# Editing an antibody Fv against a Deinococcus DUF1795 protein

The binder covered a surface made up of a helix, the glycine-rich loop that follows it, neighbouring strands and a proline-rich stretch near the N-terminus. The target was a DUF1795 domain-containing protein from Deinococcus, and the binder was an antibody Fv.

Target sequence: MVVAPGTPPPAVLQLFFAPYQSEGNGTAALKEFIGGVEESLTGGGQATLKRISSRPRTVGGIKGTERLYNLTLNANGAVVRLQYWYGLSKRNLLSVQFTTGPATSASQKTVFDKTLSSLKIK

Starting design: VH: EVQLQQSGAELVKPGASVKLSCKASGYTFTYYNMHWVKQRPGRGLEWIGRIDPKNGDTKYNLKFKSKATLTVDKPSSTAYMQLSSLTSEDSAVYYCARIYNLLGEVDEYWGQGTTLTVSS VL: QAVVTQESALTTSPGETVTLTCRSSTGAVLIYRNVNWVQEKPRHLFTGLIGGTTNRVPGVPARFSGSLIGNKAALTITGAQTEDEAIYFCALLYRKQWVFGGGTKLTVL

This is the structural model for those sequences.
């Protein structure tokens, strides 16, 4: 039974791969995807998302965008740190998502950054 | 056990206002938003809005922005919805619901509904 | 404004697999568009089934699953039972507002 919302999750790495159906080069589809991910992270007003940074980053040969976020859980003020990358390869929306608690160690961040730098996307 | 107990049926005249209640138990009231939903026969469900009980912050469906006012009373763990300037279109069953989806955790509980009849 | 469309009615038989769908007028339904599924039984008995498009609410039988199929969200009942006869609504979170579909009446014969 979930007793208290807002308990920070353990460090998690998730990969998303989703085709999109719209025509064109997919730039609009990618922007919509990023916006939708950011909206879903708030749980319909149950958490507050603050974008800390947004920068270009190439992962697996694919130019994309890396965004760092703090997600504050409204119930108790706990902060979850998110390091997300978003990319577009041909007709696929891609995301690599790293979620950590407030006490993220430097070694966890280093492993994630090395993982991103080493990814190969066919 | 999570329970949402709603107030009893209301029969009111056009032009009046009514205040419906939803008493929550079995959980920490301020940890979860409370949602309100309208159901008319053959018309499905319409989301009215939600309130954060911790600070009173609200979000409304634009259709209901001038019709509904959501409030809470934290000591009694009770959410309220006031409906104003009632017309026959407001005759419906109204539900409160605790809907939660954050960081992969989900839960959802509904009240039993309150029937509102607006009749001249 | 977003319009969410569901099949008005579907019929299945006990033991069969049935899939209900949920489509948004604003485009493809993706995992980031938070989709909830709720069951209504007689006398206004509402039971949440799925939240976050794929996550089963605790206590919901395993025969219920949520997914994305093409441009739609889907609720699949694997091995339908007679007590699954009900009205099923989806709700889509769009621009911080929940938008409900019109509901699907499932008949199990």
């Amino acid at each position: 039974m979930v007793v208290a919302p807002g308990t920070p999750p353990p460090a998690v790495l998730q990969l998303f791969f989703a085709p999109y159906q719209s025509e064109g080069n997919g730039t609009a589809a990618l922007k919509e995807f990023i916006g939708g991910v950011e909206e879903s992270l708030t749980g319909g007003g149950q958490a507050t998302l603050k974008r800390i940074s947004s920068r270009p980053r190439t992962v697996g040969g694919i130019k994309g965008t890396e965004r760092l976020y703090n997600l504050t859980l409204n119930a108790n003020g706990a902060v979850v740190r998110l390091q997300y990358w978003y990319g577009l390869s041909k007709r696929n929306l891609l995301s690599v998502q790293f979620t950590t608690g407030p006490a993220t160690s430097a070694s966890q961040k280093t492993v994630f950054d090395k993982t991103l730098s080493s990814l190969k996307i066919k | 056990e999570v329970q949402l107990q709603q107030s009893g049926a209301e029969l009111v005249k056009p032009g009046a206002s009514v205040k419906l209640s939803c008493k929550a138990s079995g959980y920490t009231f301020t940890y979860y938003n409370m949602h309100w939903v309208k159901q008319r026969p053959g018309r499905g469900l319409e989301w009215i809005g939600r309130i954060d009980p911790k600070n009173g912050d609200t979000k409304y469906n634009l259709k209901f922005k001038s019709k509904a006012t959501l409030t809470v009373d934290k000591p009694s763990s009770t959410a309220y919805m006031q409906l104003s300037s009632l017309t026959s279109e407001d005759s419906a069953v109204y539900y409160c619901a605790r809907i939660y989806n954050l960081l992969g955790e989900v839960d959802e509980y509904w009240g039993q509904g309150t029937t509102l009849t607006v009749s001249s | 404004q977003a319009v969410v469309t569901q099949e008005s009615a579907l019929t299945t038989s006990p033991g069969e697999t049935v899939t209900l769908t949920c489509r948004s007028s604003t485009g493809a339904v993706l995992i980031y568009r938070n989709v909830n599924w709720v069951q209504e039984k007689p006398r206004h008995l509402f039971t949440g089934l799925i939240g976050g498009t794929t996550n089963r609410v605790p206590g919901v039988p395993a025969r219920f699953s949520g997914s994305l199929i093409g441009n739609k969200a889907a609720l699949t009942i694997t091995g339908a039972q007679t007590e699954d006869e009900a009205i099923y609504f989806c709700a889509l979170l769009y621009r911080k507002q929940w938008v409900f579909g019109g509901g699907t009446k499932l008949t199990v014969l």

All structures and binding outcomes described here were computational predictions, and none was measured. Binder residues carry the prefix H: (heavy chain) or L: (light chain), and target residues carry none. Numbering runs sequentially along each chain and follows no antibody scheme. Each mutant was made from, and compared with, the best design so far, called the template.

## Y to L at position H:100 and L to I at position H:103

The mutant combining Y to L at position H:100 with L to I at position H:103, both in CDR-H3, was predicted to bind worse than the starting design. H:Y100 had rested against target P5 and Q46, whereas the smaller leucine only grazed Q46. H:L103 had contacted P9, L71 and V80, while isoleucine met L41 and L82. The binder shifted, gaining a backbone hydrogen bond from H:I99 to Q46 but losing the contact of H:Y32 with P5. Neither edit could be blamed alone, and neither was kept.

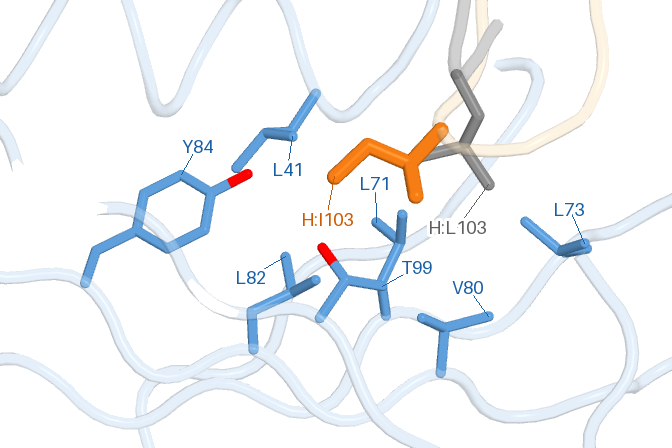
L to I at position H:103 among target L41, L71, V80 and L82, with the old side chain gray, the new one orange and target residues blue. Here and below, any dashes link polar atoms that lie close in one sampled model; some don't hold up in repeat predictions, and the text doesn't count them.

## R to Y at position H:50

Changing R to Y at position H:50, in CDR-H2, left predicted binding about the same. Arginine had only brushed target G44 and G45. Tyrosine lay against G44, while L:N71 lost its contact with Q21. The new packing brought no net benefit, and the template stood.

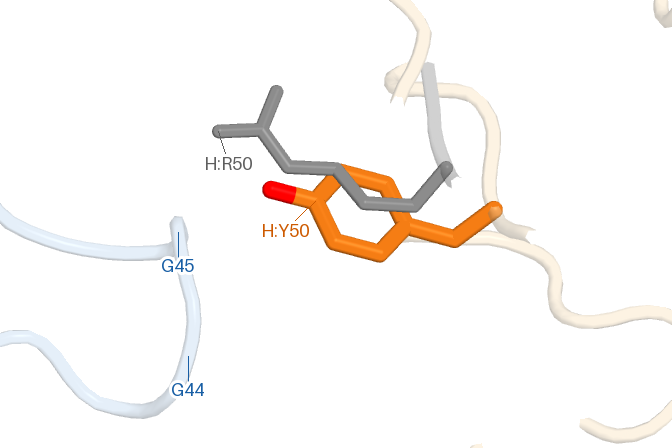
R to Y at position H:50, beside target G44 and G45.

## R to S at position L:95

With R to S at position L:95, in CDR-L3, the mutant came out level in the prediction. Both residues formed a hydrogen bond to target E39 through their backbone, which probably explained why the long, charged side chain was dispensable. The edit was not adopted.

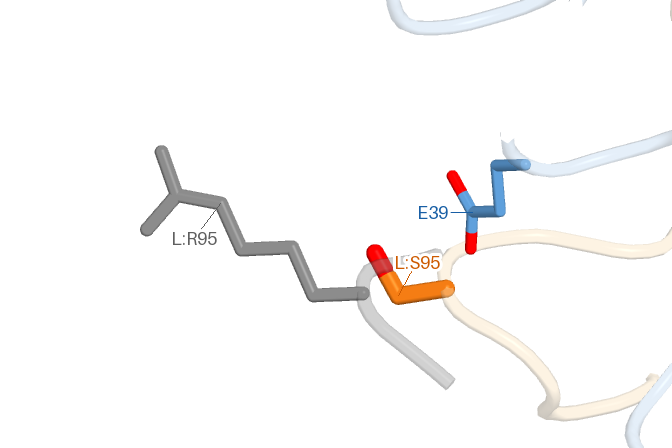
R to S at position L:95, with target E39.

## K to R at position H:54 and Y to G at position L:32

Together, K to R at position H:54 and Y to G at position L:32 were expected to enhance affinity. In CDR-H2, H:R54 kept the lysine's hydrogen bond to the backbone of target N74 and also packed against that residue. In CDR-L1, H:Y32's light-chain namesake, L:Y32, had hydrogen-bonded to target E32 and covered F33, G36 and V37 on the helix. Glycine replaced these contacts with a backbone hydrogen bond to S40.

Elsewhere, H:N33 gained a hydrogen bond to the G45 backbone, L:L30 reached E32, and L:I31 reached A18. Removing the ring may have let CDR-L1 settle closer to the helix, although neither edit was tested alone. Both entered the template.

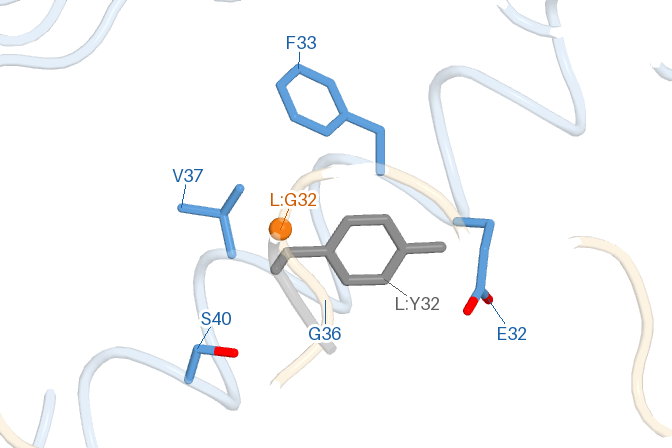
Y to G at position L:32, with target E32, F33, G36, V37 and S40.

## R to S at position H:50

The edit R to S at position H:50 made little difference to predicted binding. Arginine's marginal contact with target G44 and G45 gave way to no persistent contact, and L:L30 parted from target E32, F33 and L93. Taken with the tyrosine result, this suggested that H:50 contributed little in these templates. Arginine stayed.

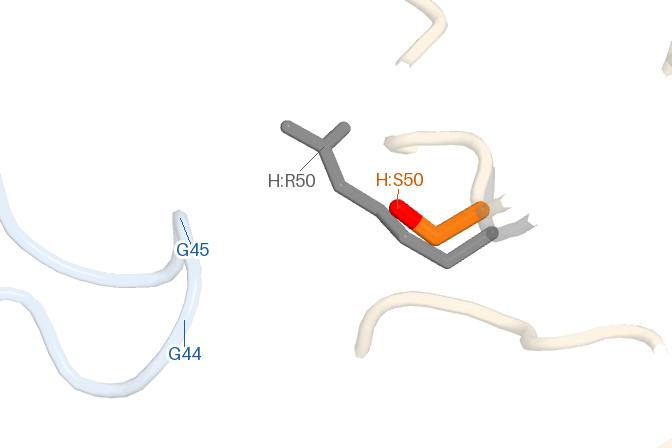
R to S at position H:50, near target G44 and G45.

## G to L at position L:32

The mutant carrying G to L at position L:32 came out behind in the prediction. The backbone hydrogen bond to target S40 disappeared, and leucine found no stable partner. L:R33 gained contact with F16 but lost its salt bridge to E32, while L:L30 left target L93 and L:I31 left A18. The loop's fit against the helix seemed to depend on glycine's small size or backbone freedom, and glycine was retained.

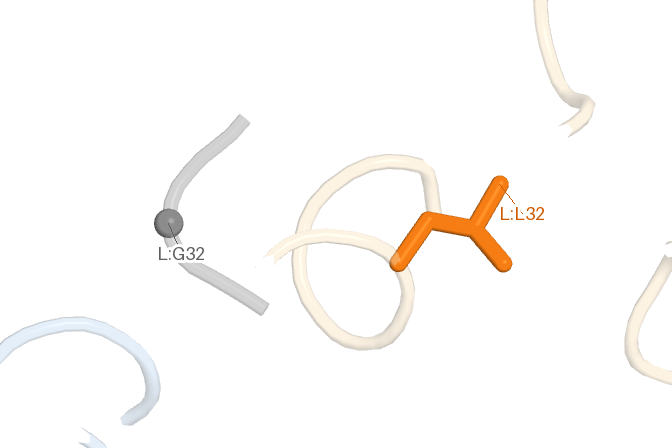
G to L at position L:32, with the old binder overlaid on the new pose and no target residue near enough to be drawn.

## L to E at position H:103

Replacing L with E at position H:103 was expected to reduce affinity sharply. In the template, this leucine lay against target L71 and L73, on a hydrophobic face of the strands. With glutamate, the binder could not be placed reliably. The cost of burying a charge among nonpolar side chains was a likely cause, and the edit was discarded.

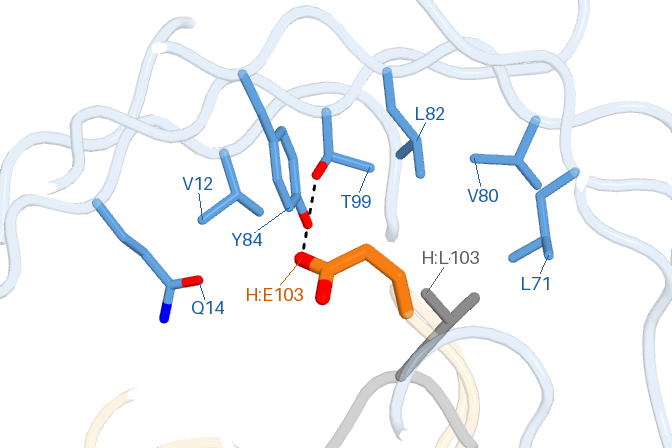
L to E at position H:103, with target residues including L71, V80, L82 and Y84.

## L to D at position H:103

The mutant with L to D at position H:103 was predicted to bind far worse. Leucine's packing against target L71 and L73 again gave way to an uncertain binding arrangement. A shorter acid offered no remedy, supporting the inference that this patch needed a nonpolar partner. The template kept leucine.

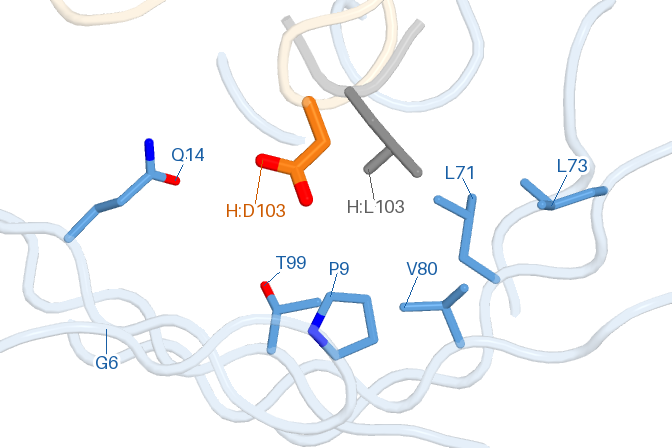
L to D at position H:103, with target residues including P9, L71, L73 and V80.

## N to V at position H:101

Predicted binding was essentially unchanged by N to V at position H:101, in CDR-H3. Asparagine had skimmed target S40, G43 and Q46, and valine made a backbone hydrogen bond to Q46. That bond did not involve the new side chain and gave no evident advantage, so the edit was not carried forward.

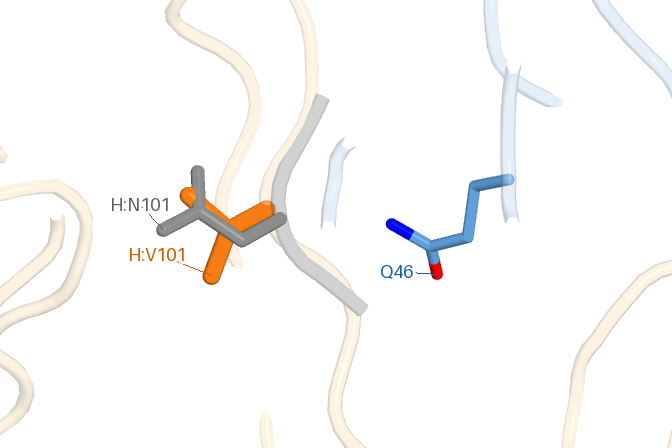
N to V at position H:101, beside target Q46.

## N to I at position H:33

With N to I at position H:33, in CDR-H1, the mutant came out ahead in the prediction. Asparagine had hydrogen-bonded to the backbone of target G45. Isoleucine instead packed against G45 and Q46 and made a backbone hydrogen bond to Q46. Glycine leaves the main chain exposed, so a nonpolar side chain may have covered this loop more effectively. In the light chain, L:I31 gained target Y20 and L93, while L:L30 released E32, F33 and L93. This mutant became the template.

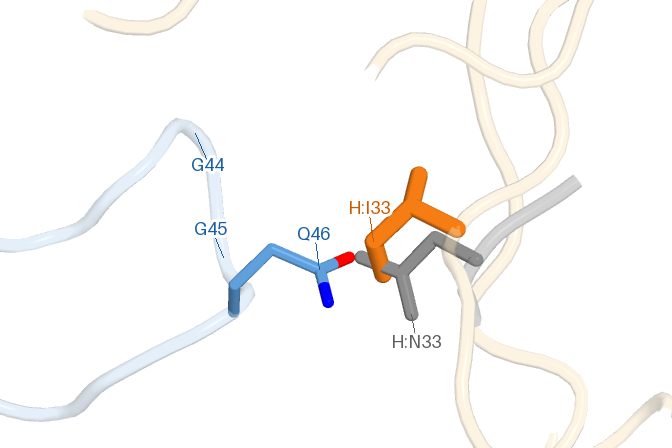
N to I at position H:33, with target G44, G45 and Q46.

## R to N at position L:33

The edit R to N at position L:33, in CDR-L1, was expected to reduce affinity greatly. Arginine had lain over target G36 and formed salt bridges with E32 and E39, along one face of the helix. The shorter, neutral asparagine held no lasting contact. The binder moved, and although L:K96 gained packing against E39, L:I31 lost target Y20, F33 and L93. Arginine appeared to anchor the surrounding loop and was kept.

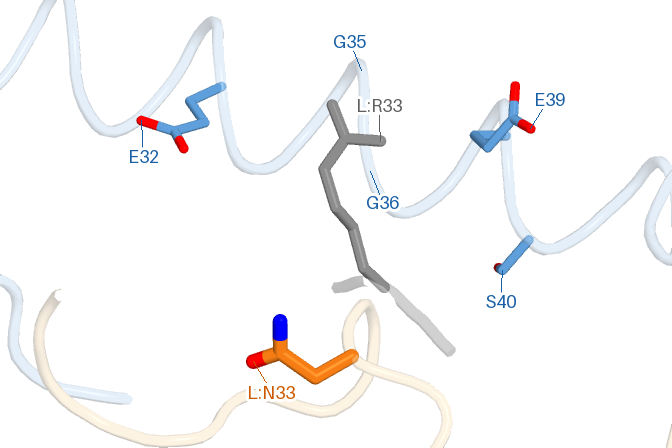
R to N at position L:33, with target E32, G36, E39 and S40.

## Y to G at position H:32

After Y to G at position H:32, in CDR-H1, the design was predicted to bind worse. Tyrosine had packed against target P5, a commonly favourable pairing of aromatic and proline rings, whereas glycine scarcely reached Q46. H:Y31 also lost A4 and P5, and H:I33 lost G45, suggesting that the ring supported its neighbours. A new backbone hydrogen bond from H:N101 to Q46 did not compensate, and the edit was dropped.

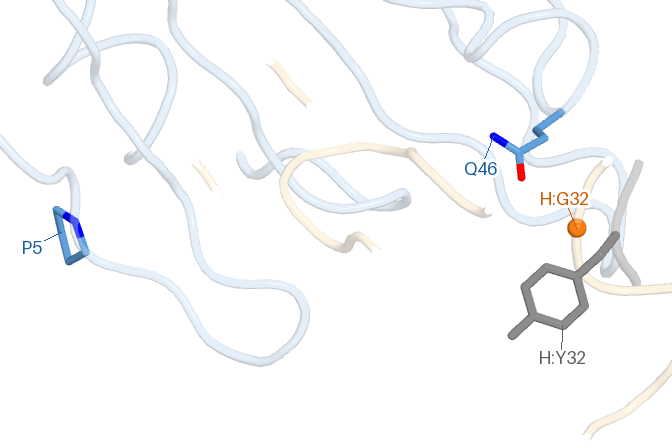
Y to G at position H:32, near target P5 and Q46.

## I to L at position H:33

Changing I to L at position H:33 gave about the same predicted affinity. Leucine preserved the packing against target G45 and Q46 without the backbone hydrogen bond to Q46. L:L93 gained contact with G44, and H:Y100 lost its hydrogen bond to the G6 backbone. Nonpolar coverage seemed to matter more here than exact branching. Isoleucine remained in the template.

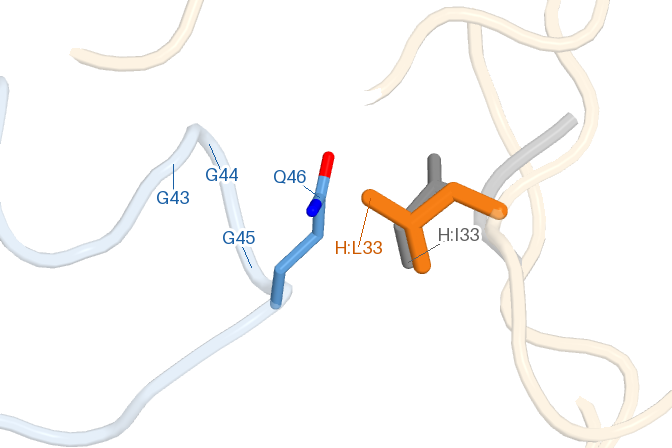
I to L at position H:33, alongside target G43, G44, G45 and Q46.

## R to T at position L:33

The mutant with R to T at position L:33 came out far behind in the prediction. Threonine made only glancing contact with target S40, forfeiting the salt bridges to E32 and E39 and the packing against G36. H:Y31 also lost A4, H:Y100 its bond to G6, and L:I31 its contact with Y20. Like asparagine, threonine presumably lacked the reach and charge to span the two glutamates. It was not kept.

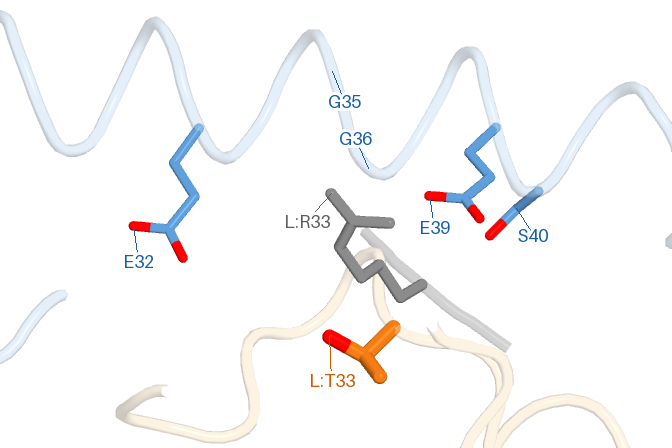
R to T at position L:33, with target E32, G36, E39 and S40.

## L to W at position H:102

With L to W at position H:102, in CDR-H3, the design was predicted to bind better. Leucine had touched target Q46 and A47, whereas tryptophan lay against G6, L71, T72, L73 and V80. Its broad ring probably covered more of the hydrophobic strand surface beside H:L103.

H:N101 gained a backbone hydrogen bond to Q46, L:L68 reached F16, and L:L93 reached G43. In exchange, H:Y31 lost A75, and H:I33 lost both its G45 contact and its bond to Q46. The edit was retained.

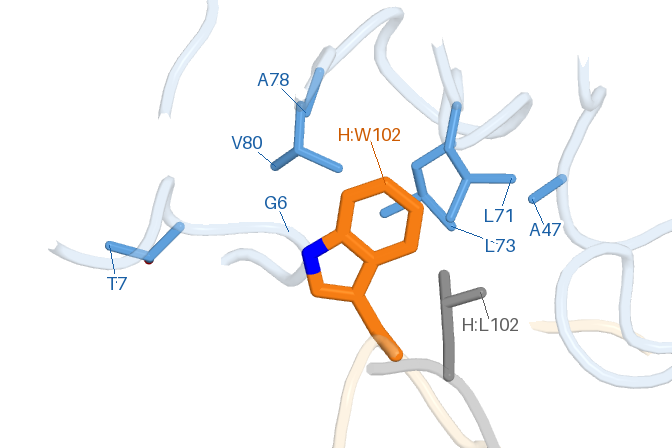
L to W at position H:102, with target residues including G6, A47, L71, L73 and V80.

## The final design

The best design overall combined K to R at position H:54, Y to G at position L:32, N to I at position H:33 and L to W at position H:102. It was predicted to bind far better than the start, and its interface was modelled with confidence.

Final design: VH: EVQLQQSGAELVKPGASVKLSCKASGYTFTYYIMHWVKQRPGRGLEWIGRIDPRNGDTKYNLKFKSKATLTVDKPSSTAYMQLSSLTSEDSAVYYCARIYNWLGEVDEYWGQGTTLTVSS VL: QAVVTQESALTTSPGETVTLTCRSSTGAVLIGRNVNWVQEKPRHLFTGLIGGTTNRVPGVPARFSGSLIGNKAALTITGAQTEDEAIYFCALLYRKQWVFGGGTKLTVL

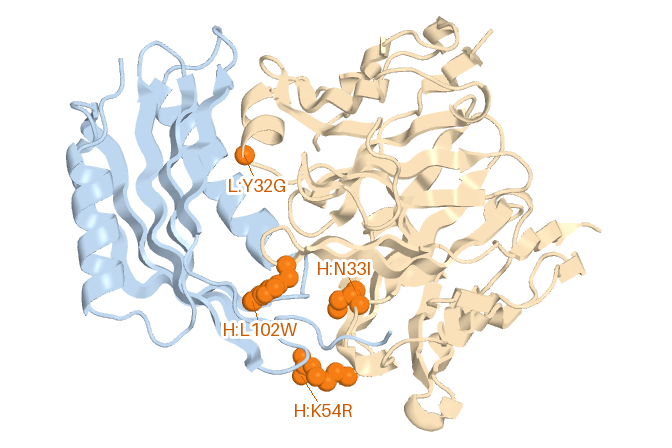
The whole final complex, with the target pale blue, the binder pale orange and side chains that differ from the start shown as orange spheres.

## What the predictions favoured

On the target helix, the predictions favoured arginine at L:33, bridging E32 and E39, next to glycine at L:32, whose backbone bonded to that of V37 in the final model. Neighbouring L:I31 covered target F16, A18, Y20, F33 and L93, though it was never edited.

On the strands around target L71, L73 and V80, they favoured hydrophobic side chains: a large aromatic at H:102 and leucine at H:103. The glycine-rich loop suited isoleucine or leucine at H:33, and target P5 suited tyrosine at H:32. Support for H:Y100 and H:R54 was less direct, because each position changed only as part of a pair. H:50, H:101 and L:95 tolerated the replacements tried without benefiting.

The changes most strongly disfavoured were an acid at H:103 and a short, neutral residue at L:33. Adding leucine's bulk at L:32 or removing the ring at H:32 also lowered predicted affinity.